# Fitting a minibinder to a LuxR-family regulator from Herpetosiphon

The surface this binder covers is a largely nonpolar patch where the target's N-terminal helix lies beside a helix near its C terminus. Charged side chains line the rim, and a loop trails off to one side. The target is a LuxR-family transcriptional regulator from Herpetosiphon, possibly just one domain of it, and the binder is a helical protein of 91 residues.

Target: MSDLTPLELRIVCLIADGKTDRQIAGLLNLKENTVGCYLREIYSKLDVRSRTQLIKRVFDLKLKPEFGGAY

Starting binder: MSEREKEIVEYAKELVRKNIKDEEREGAFELAYILVKDMSSEERRRRARRYVRYFEKLRSGEKKSKYSKFEIGIIAAIYLVLVELLEKEEQ

All structures and binding outcomes here come from a prediction model, and none has been measured experimentally.

The binder's helix 2 crosses target V12, C13, A16, V58 and F59. Helix 4 lies against target L61, while helix 3 and the following loop meet the target's tail, from K62 onward. At each step a script changes the incumbent, the best design so far, and the two are compared. Residues belong to the binder unless assigned to the target.

## Step 1: K21R + L35E

K21 only grazes target D3, whereas L35 rests on target V58, F59 and K62 and hydrogen-bonds to K62 through the backbone. The calculation strongly disfavors the pair, and the model cannot place the variant reliably. Lysine to arginine is conservative, so the likelier culprit is a carboxylate pressed against nonpolar side chains.

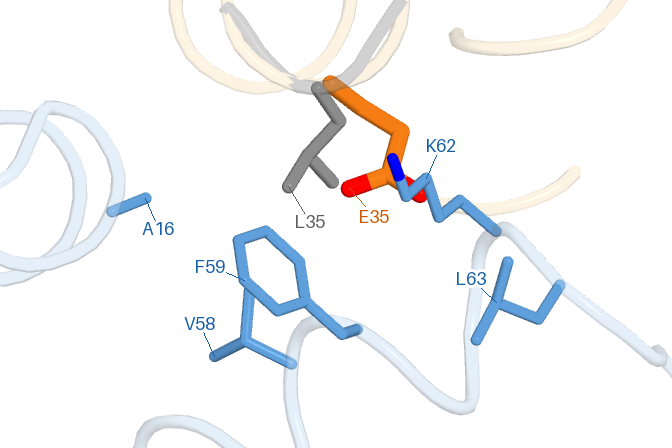
L35E laid onto the earlier pose near target V58, F59 and K62, with the old side chain gray, the new one orange and target residues blue. Only one of the repeated predictions is pictured each time, with dashes for its possible hydrogen bonds; the text counts only contacts that most of the models share.

## Step 2: L31I + S65E

L31 sits against target V12 and C13, and S65 brushes target E66, F67 and G68. This variant is heavily disfavored, with no dependable binding mode. Isoleucine branches closer to the backbone and may fit poorly, while the new glutamate could repel target E66.

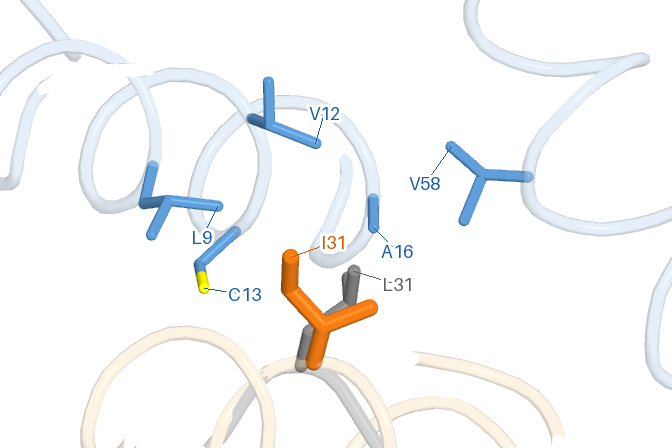
L31I beside target V12, C13 and A16.

## Step 3: L31F + R50Y + Y51M + E71W

L31 covers target V12 and C13, and R50 skims target L63. Y51 hydrogen-bonds to the backbone of target L61 and K62, and E71 forms a salt bridge with target R57. The set is disfavored by a wide margin, and its placement is uncertain. Crowding at 31 and the loss of polar partners at 51 and 71 are all plausible contributors.

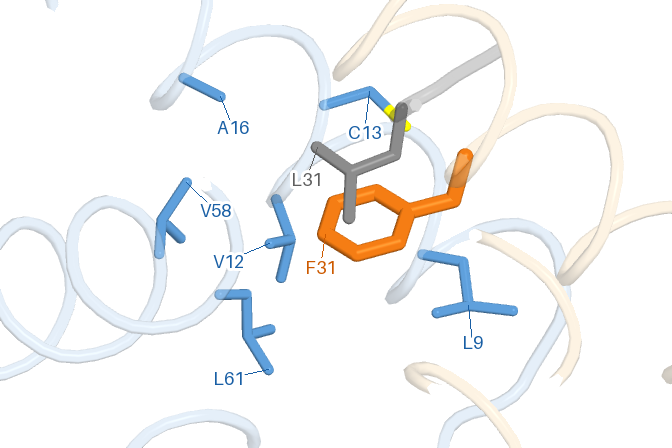
L31F among target V12, C13, A16 and V58.

## Step 4: K66E + I75L

K66 makes a salt bridge with target E66, and I75 touches target L61 and P65. Again the calculation strongly disfavors the result and yields no trustworthy complex. The charge reversal probably turns attraction into repulsion, though the reshaped side chain at 75 may share the blame.

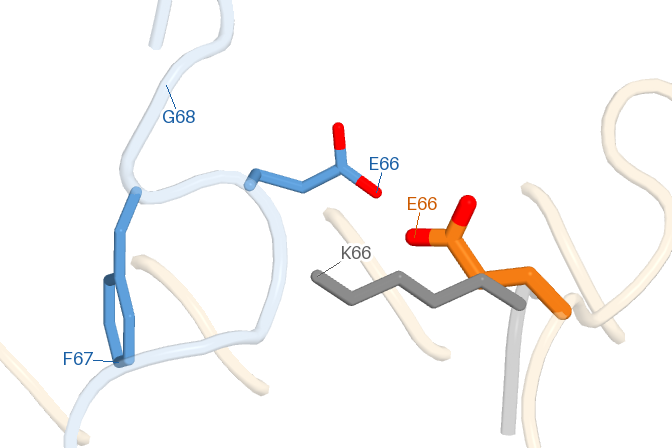
K66E near target E66, F67 and G68.

## Step 5: Y51V + L58Y + K63Y + I75L

Y51 reaches the backbone of target L61 and K62, L58 and K63 lean on target F67, and I75 meets target L61 and P65. The combination is sharply disfavored. Without a credible pose, I can only suggest that altering so much of the surface facing the target's tail spoils the fit.

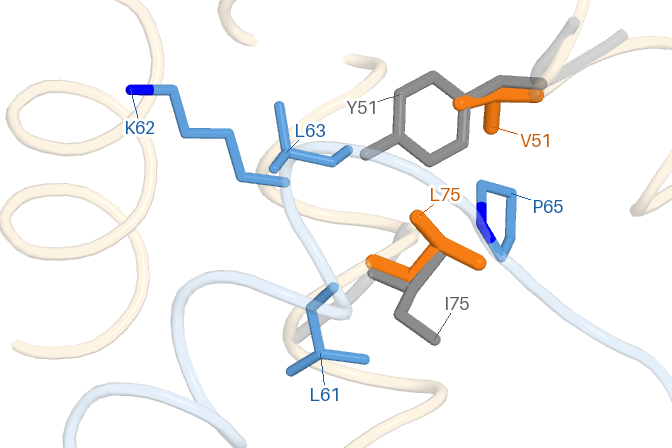
Y51V and I75L around target L61, K62 and P65.

## Step 6: R47V + R49E + Y51H + K63I

R47 hydrogen-bonds to the backbone of target L63, and Y51 to that of target L61 and K62. K63 touches target F67, while R49 has no lasting partner. The calculation favors this set, and all its changes carry forward.

H51 now lies against target P65, and V47, E49 and I63 stay clear of the target. R50 picks up a hydrogen bond to the backbone of target K62, although L35 loses its hold on that residue. The tail seems to settle differently, but no single change can take the credit.

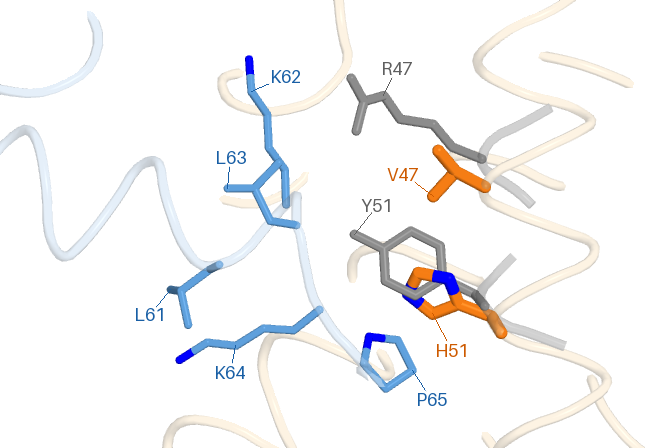
Y51H and R47V along target L61 to P65.

## Step 7: E30T + K66S

E30 lies against target C13, and K66 still pairs with target E66. This variant is strongly favored and becomes the incumbent.

T30 keeps the contact with target C13, and S66 gives up the salt bridge, which is evidently dispensable. Elsewhere L35 regains its contact and backbone hydrogen bond with target K62, and K21 meets target D3. Helix 2 may be better seated, though the local contacts do not explain so large a gain.

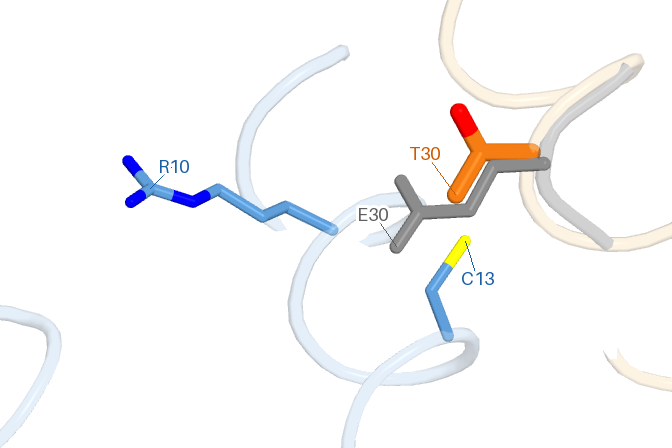
E30T beside target R10 and C13.

## Step 8: G27K + I34F + R53I + I75A

G27 passes close to target L9 and C13, and I34 covers target C13, A16 and D17. I75 touches target L61 and L63, while R53 is free of the target. The changes are heavily disfavored, leaving no reliable pose. Extra bulk at 27 and 34 could push helix 2 away, and alanine could leave a gap at 75.

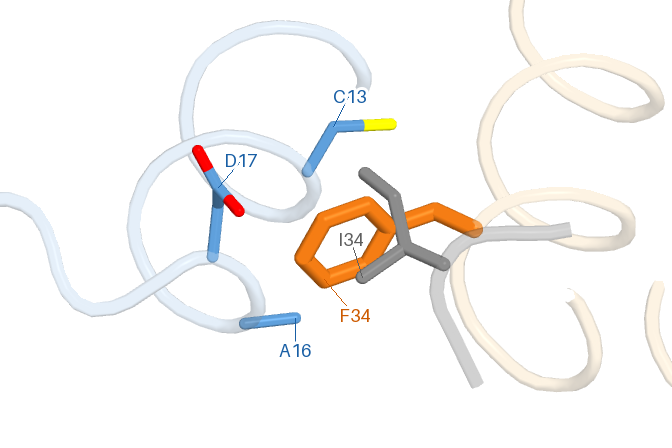
I34F over target C13, A16 and D17.

## Step 9: L31F + L35K

These leucines together cover target V12, C13, V58, F59 and K62. The calculation strongly disfavors replacing them and cannot settle on a complex. The ring may be too large at 31, and lysine brings a positive charge onto a greasy surface next to target K62.

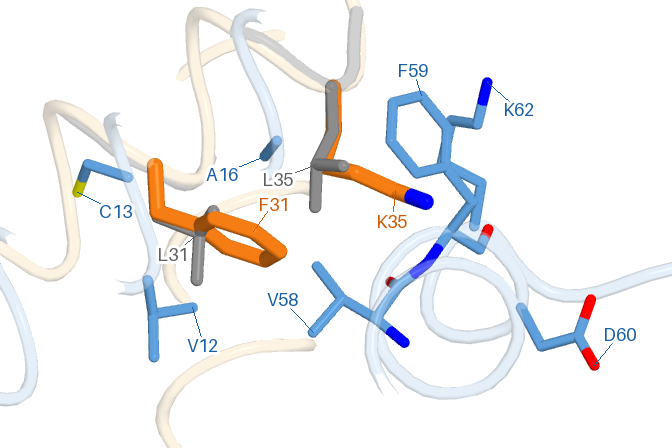
L31F and L35K laid onto the earlier pose near target V12, C13, V58, F59 and K62.

## Step 10: N19Y + T30E + H51V + K88E

T30 touches target C13, and H51 hydrogen-bonds to the backbone of target L63. N19 and K88 make no persistent contact with the target. The variant is severely disfavored, and its docking is unresolved. Valine is short and helix-unfriendly, and it also appeared at 51 in step 5, but the other changes could matter too.

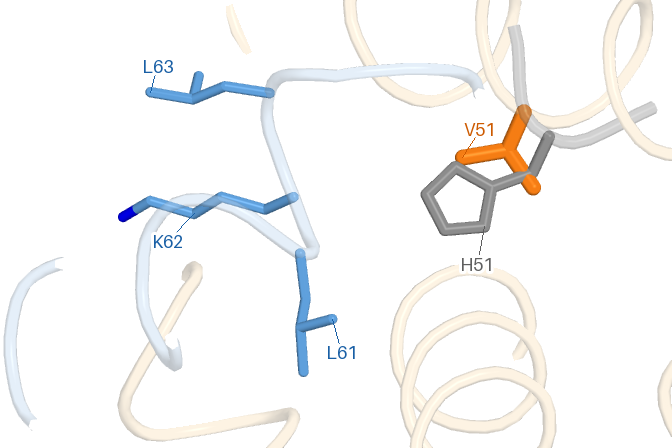
H51V near target L61, K62 and L63.

## Step 11: E24M + H51L

E24 hovers near target D3, L4, T5 and L9, while H51 holds the backbone of target L63. The calculation is essentially indifferent, so the incumbent stays.

M24 spreads over target L4, T5, P6 and L9, and L51 shifts to target P65. These gains may be offset by losses, including the contact between L35 and target K62. The histidine's hydrogen bond appears not to be essential.

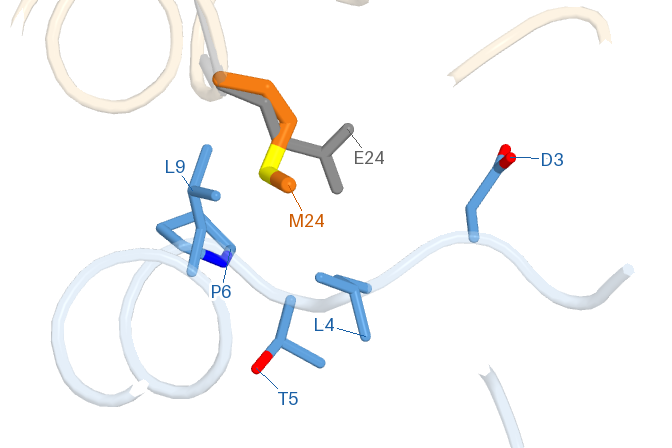
E24M along target L4, T5, P6 and L9.

## Step 12: L31K + I34L

L31 nestles among target V12, C13 and V58, with I34 alongside on target C13, A16 and D17. The pair is strongly disfavored and has no convincing pose. Burying a lysine's charge seems a greater cost than exchanging isoleucine for its isomer.

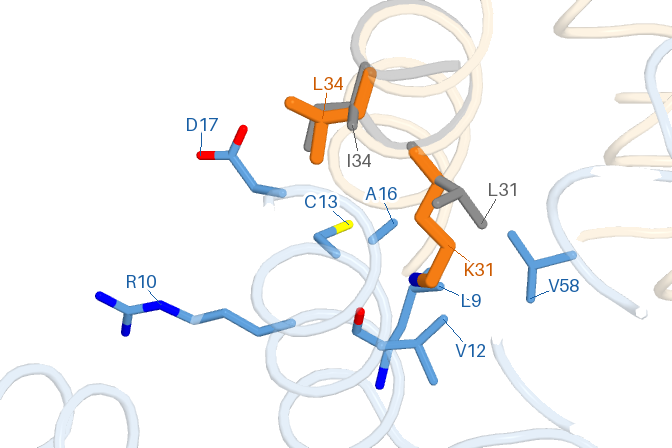
L31K and I34L laid onto the earlier pose near target V12, C13, A16 and D17.

## Step 13: E23V + L31W + L35F + F70M

E23 touches target P6, L31 and L35 cover the central patch, and F70 rests on target L4, L9 and L46. Here too the calculation strongly disfavors the variant, whose position remains undefined. Every new side chain is nonpolar, so hydrophobicity alone is not enough, and the rings on helix 2 probably overfill the space.

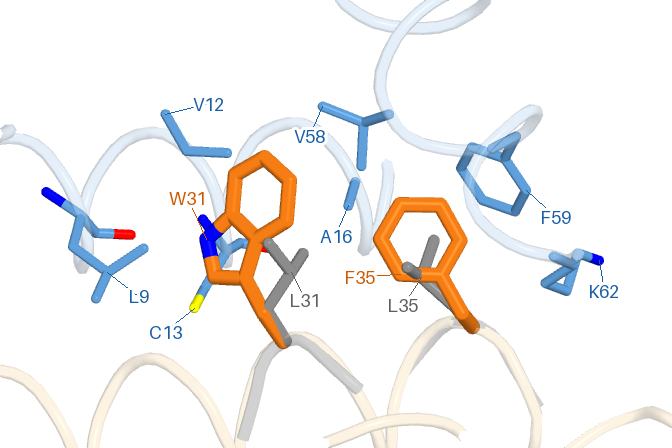
L31W and L35F laid onto the earlier pose near target V12, C13, V58 and F59.

## Step 14: E24Q + R53A

E24 makes only glancing contact around target D3 and L4, and R53 has no regular partner on the target. The calculation favors the pair, and both changes are kept.

Q24 hydrogen-bonds to the backbone of target L4, and A53 just grazes target F67. An amide can donate a hydrogen bond where a carboxylate cannot, and it removes a negative charge near target D3. That is an appealing explanation, but R53A may contribute as well.

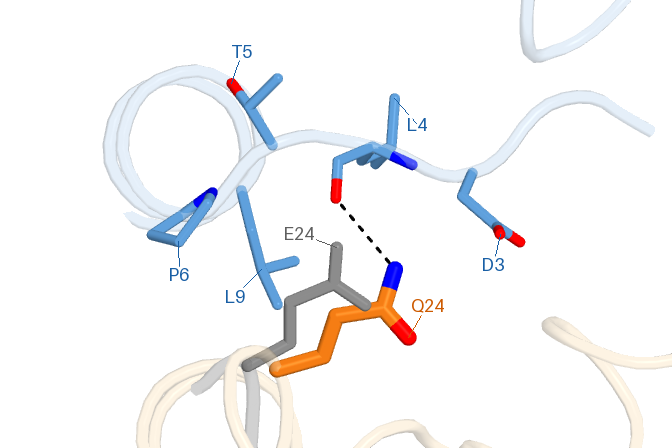
E24Q beside target D3, L4 and T5.

## Step 15: A28R + L31K

A28 is in light contact with target L9, and L31 sits among target V12, C13 and V58. These changes are disfavored by a large margin, with no dependable pose. As in step 12, a charge at 31 is the obvious suspect, and arginine may also crowd target L9.

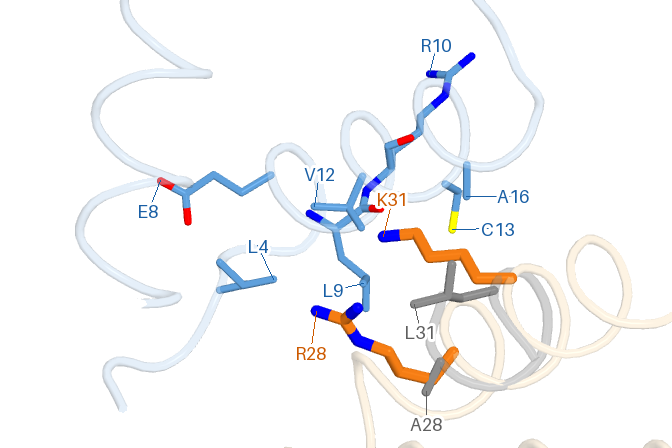
L31K and A28R laid onto the earlier pose near target L9, V12 and C13.

## Step 16: I34K + M39A + E71W + I74V

I34 covers target C13, A16 and D17, and M39 touches target K62. E71 pairs with target R57 and, like I74, contacts target L61. The set is strongly disfavored.

K34 forms a salt bridge with target D17, but K37 loses its own, and the contact with target A16 disappears. W71 reaches target L4, L46 and L61 at the expense of its ion pair. A39 loses touch with the target, and V74 scarcely reaches target L61. The new contacts apparently fail to repay those surrendered.

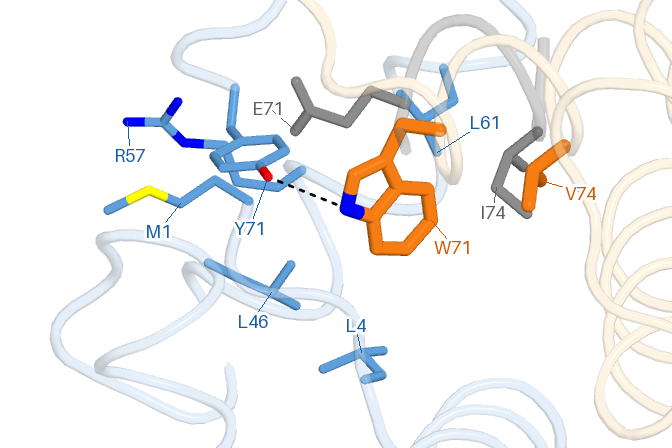
E71W and I74V near target L4, L46, R57 and L61.

## Step 17: H51R + I75L

In this incumbent H51 leans on target K62, and I75 on target L61. The calculation disfavors the pair.

R51 hydrogen-bonds to the backbone of target L61, K62 and K64, and L75 adds target P65. Meanwhile L35 loses its backbone bond to target K62, and I78 loses contact with that residue. The tail may be drawn away from a better arrangement, so extra hydrogen bonds need not improve predicted binding.

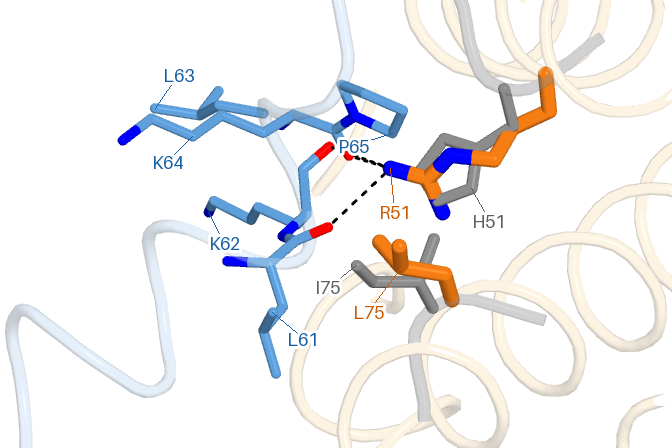
H51R and I75L along target L61, K62, K64 and P65.

## Step 18: I20L + T30E

I20, in the loop before helix 2, stays off the target, and T30 touches target C13. This pair is favored by the calculation and gives a new incumbent.

L20 is also out of contact, and the restored E30 touches target C13 just as threonine did, so the contacts do not explain the gain. Glutamate's stronger helix preference might help. The result also hints that K66S mattered more than E30T in step 7, though neither was tried alone.

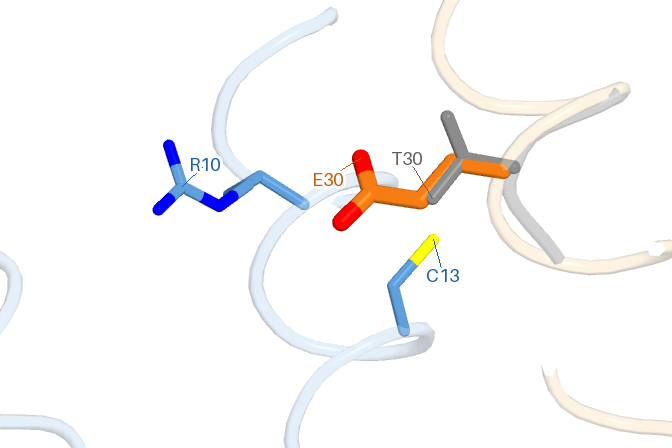
T30E beside target R10 and C13.

## Step 19: K21Y + R50I

K21 forms a salt bridge with target D3. R50 hydrogen-bonds to the backbone of target L63 and lies along target L63, K64 and P65. The calculation neither favors nor disfavors the variant appreciably, and the incumbent stands.

Y21 hydrogen-bonds to target D3, and I50 keeps the same neighbors without the backbone bond. These rim positions seem to accept different chemistry when contact is preserved.

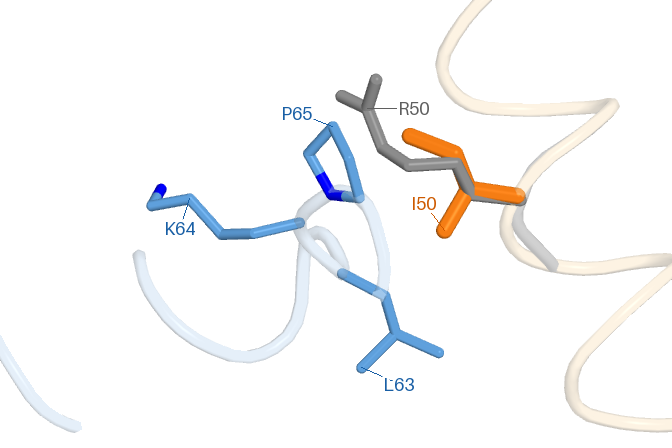
R50I against target L63, K64 and P65.

## What this target wants

The best design is the one from step 18, which the calculation strongly favors over the start and docks with confidence. It carries I20L + E24Q + R47V + R49E + Y51H + R53A + K63I + K66S.

Final binder: MSEREKEIVEYAKELVRKNLKDEQREGAFELAYILVKDMSSEERRRVAERHVAYFEKLRSGEIKSSYSKFEIGIIAAIYLVLVELLEKEEQ

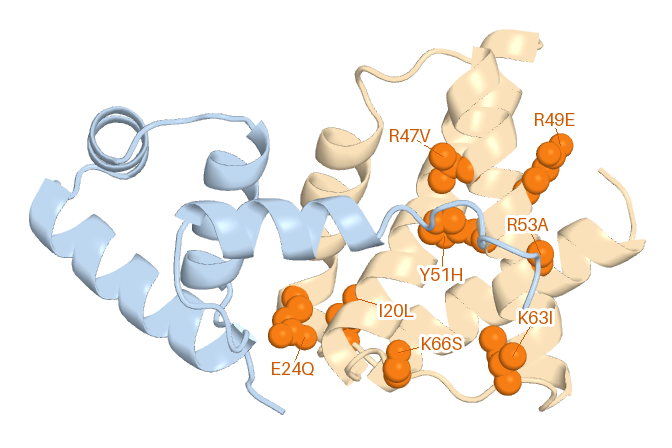
The final complex, with the target pale blue, the binder pale orange and side chains that differ from the start as orange spheres.

The predictions favor medium-sized aliphatic side chains at the center: L31 on target V12, C13 and V58, I34 on target C13 and A16, and L35 on target V58, F59 and K62. Every variant altering these positions is strongly disfavored, although each carries more than one change. Charges and aromatic rings are best avoided here, and even the isomer swaps find no support.

On helix 4, the favored designs keep I74, I75 and I78 around target L61, with F70 against the target's N-terminal region. At the rim, the best model pairs K21 with target D3, K37 with target D17 and E71 with target R57, and lets the neutral Q24 bond to the backbone of target L4.

Along the target's tail, the predictions allow more freedom. R50 and H51 bond to the backbone of target L63, yet variants with isoleucine at 50 or leucine at 51 hold level, while those with valine or arginine at 51 are disfavored. A neutral serine serves at 66, where an acid risks repelling target E66. Overall, the predictions favor preserving the aliphatic center and refining the edges, without trading established contacts for new ones.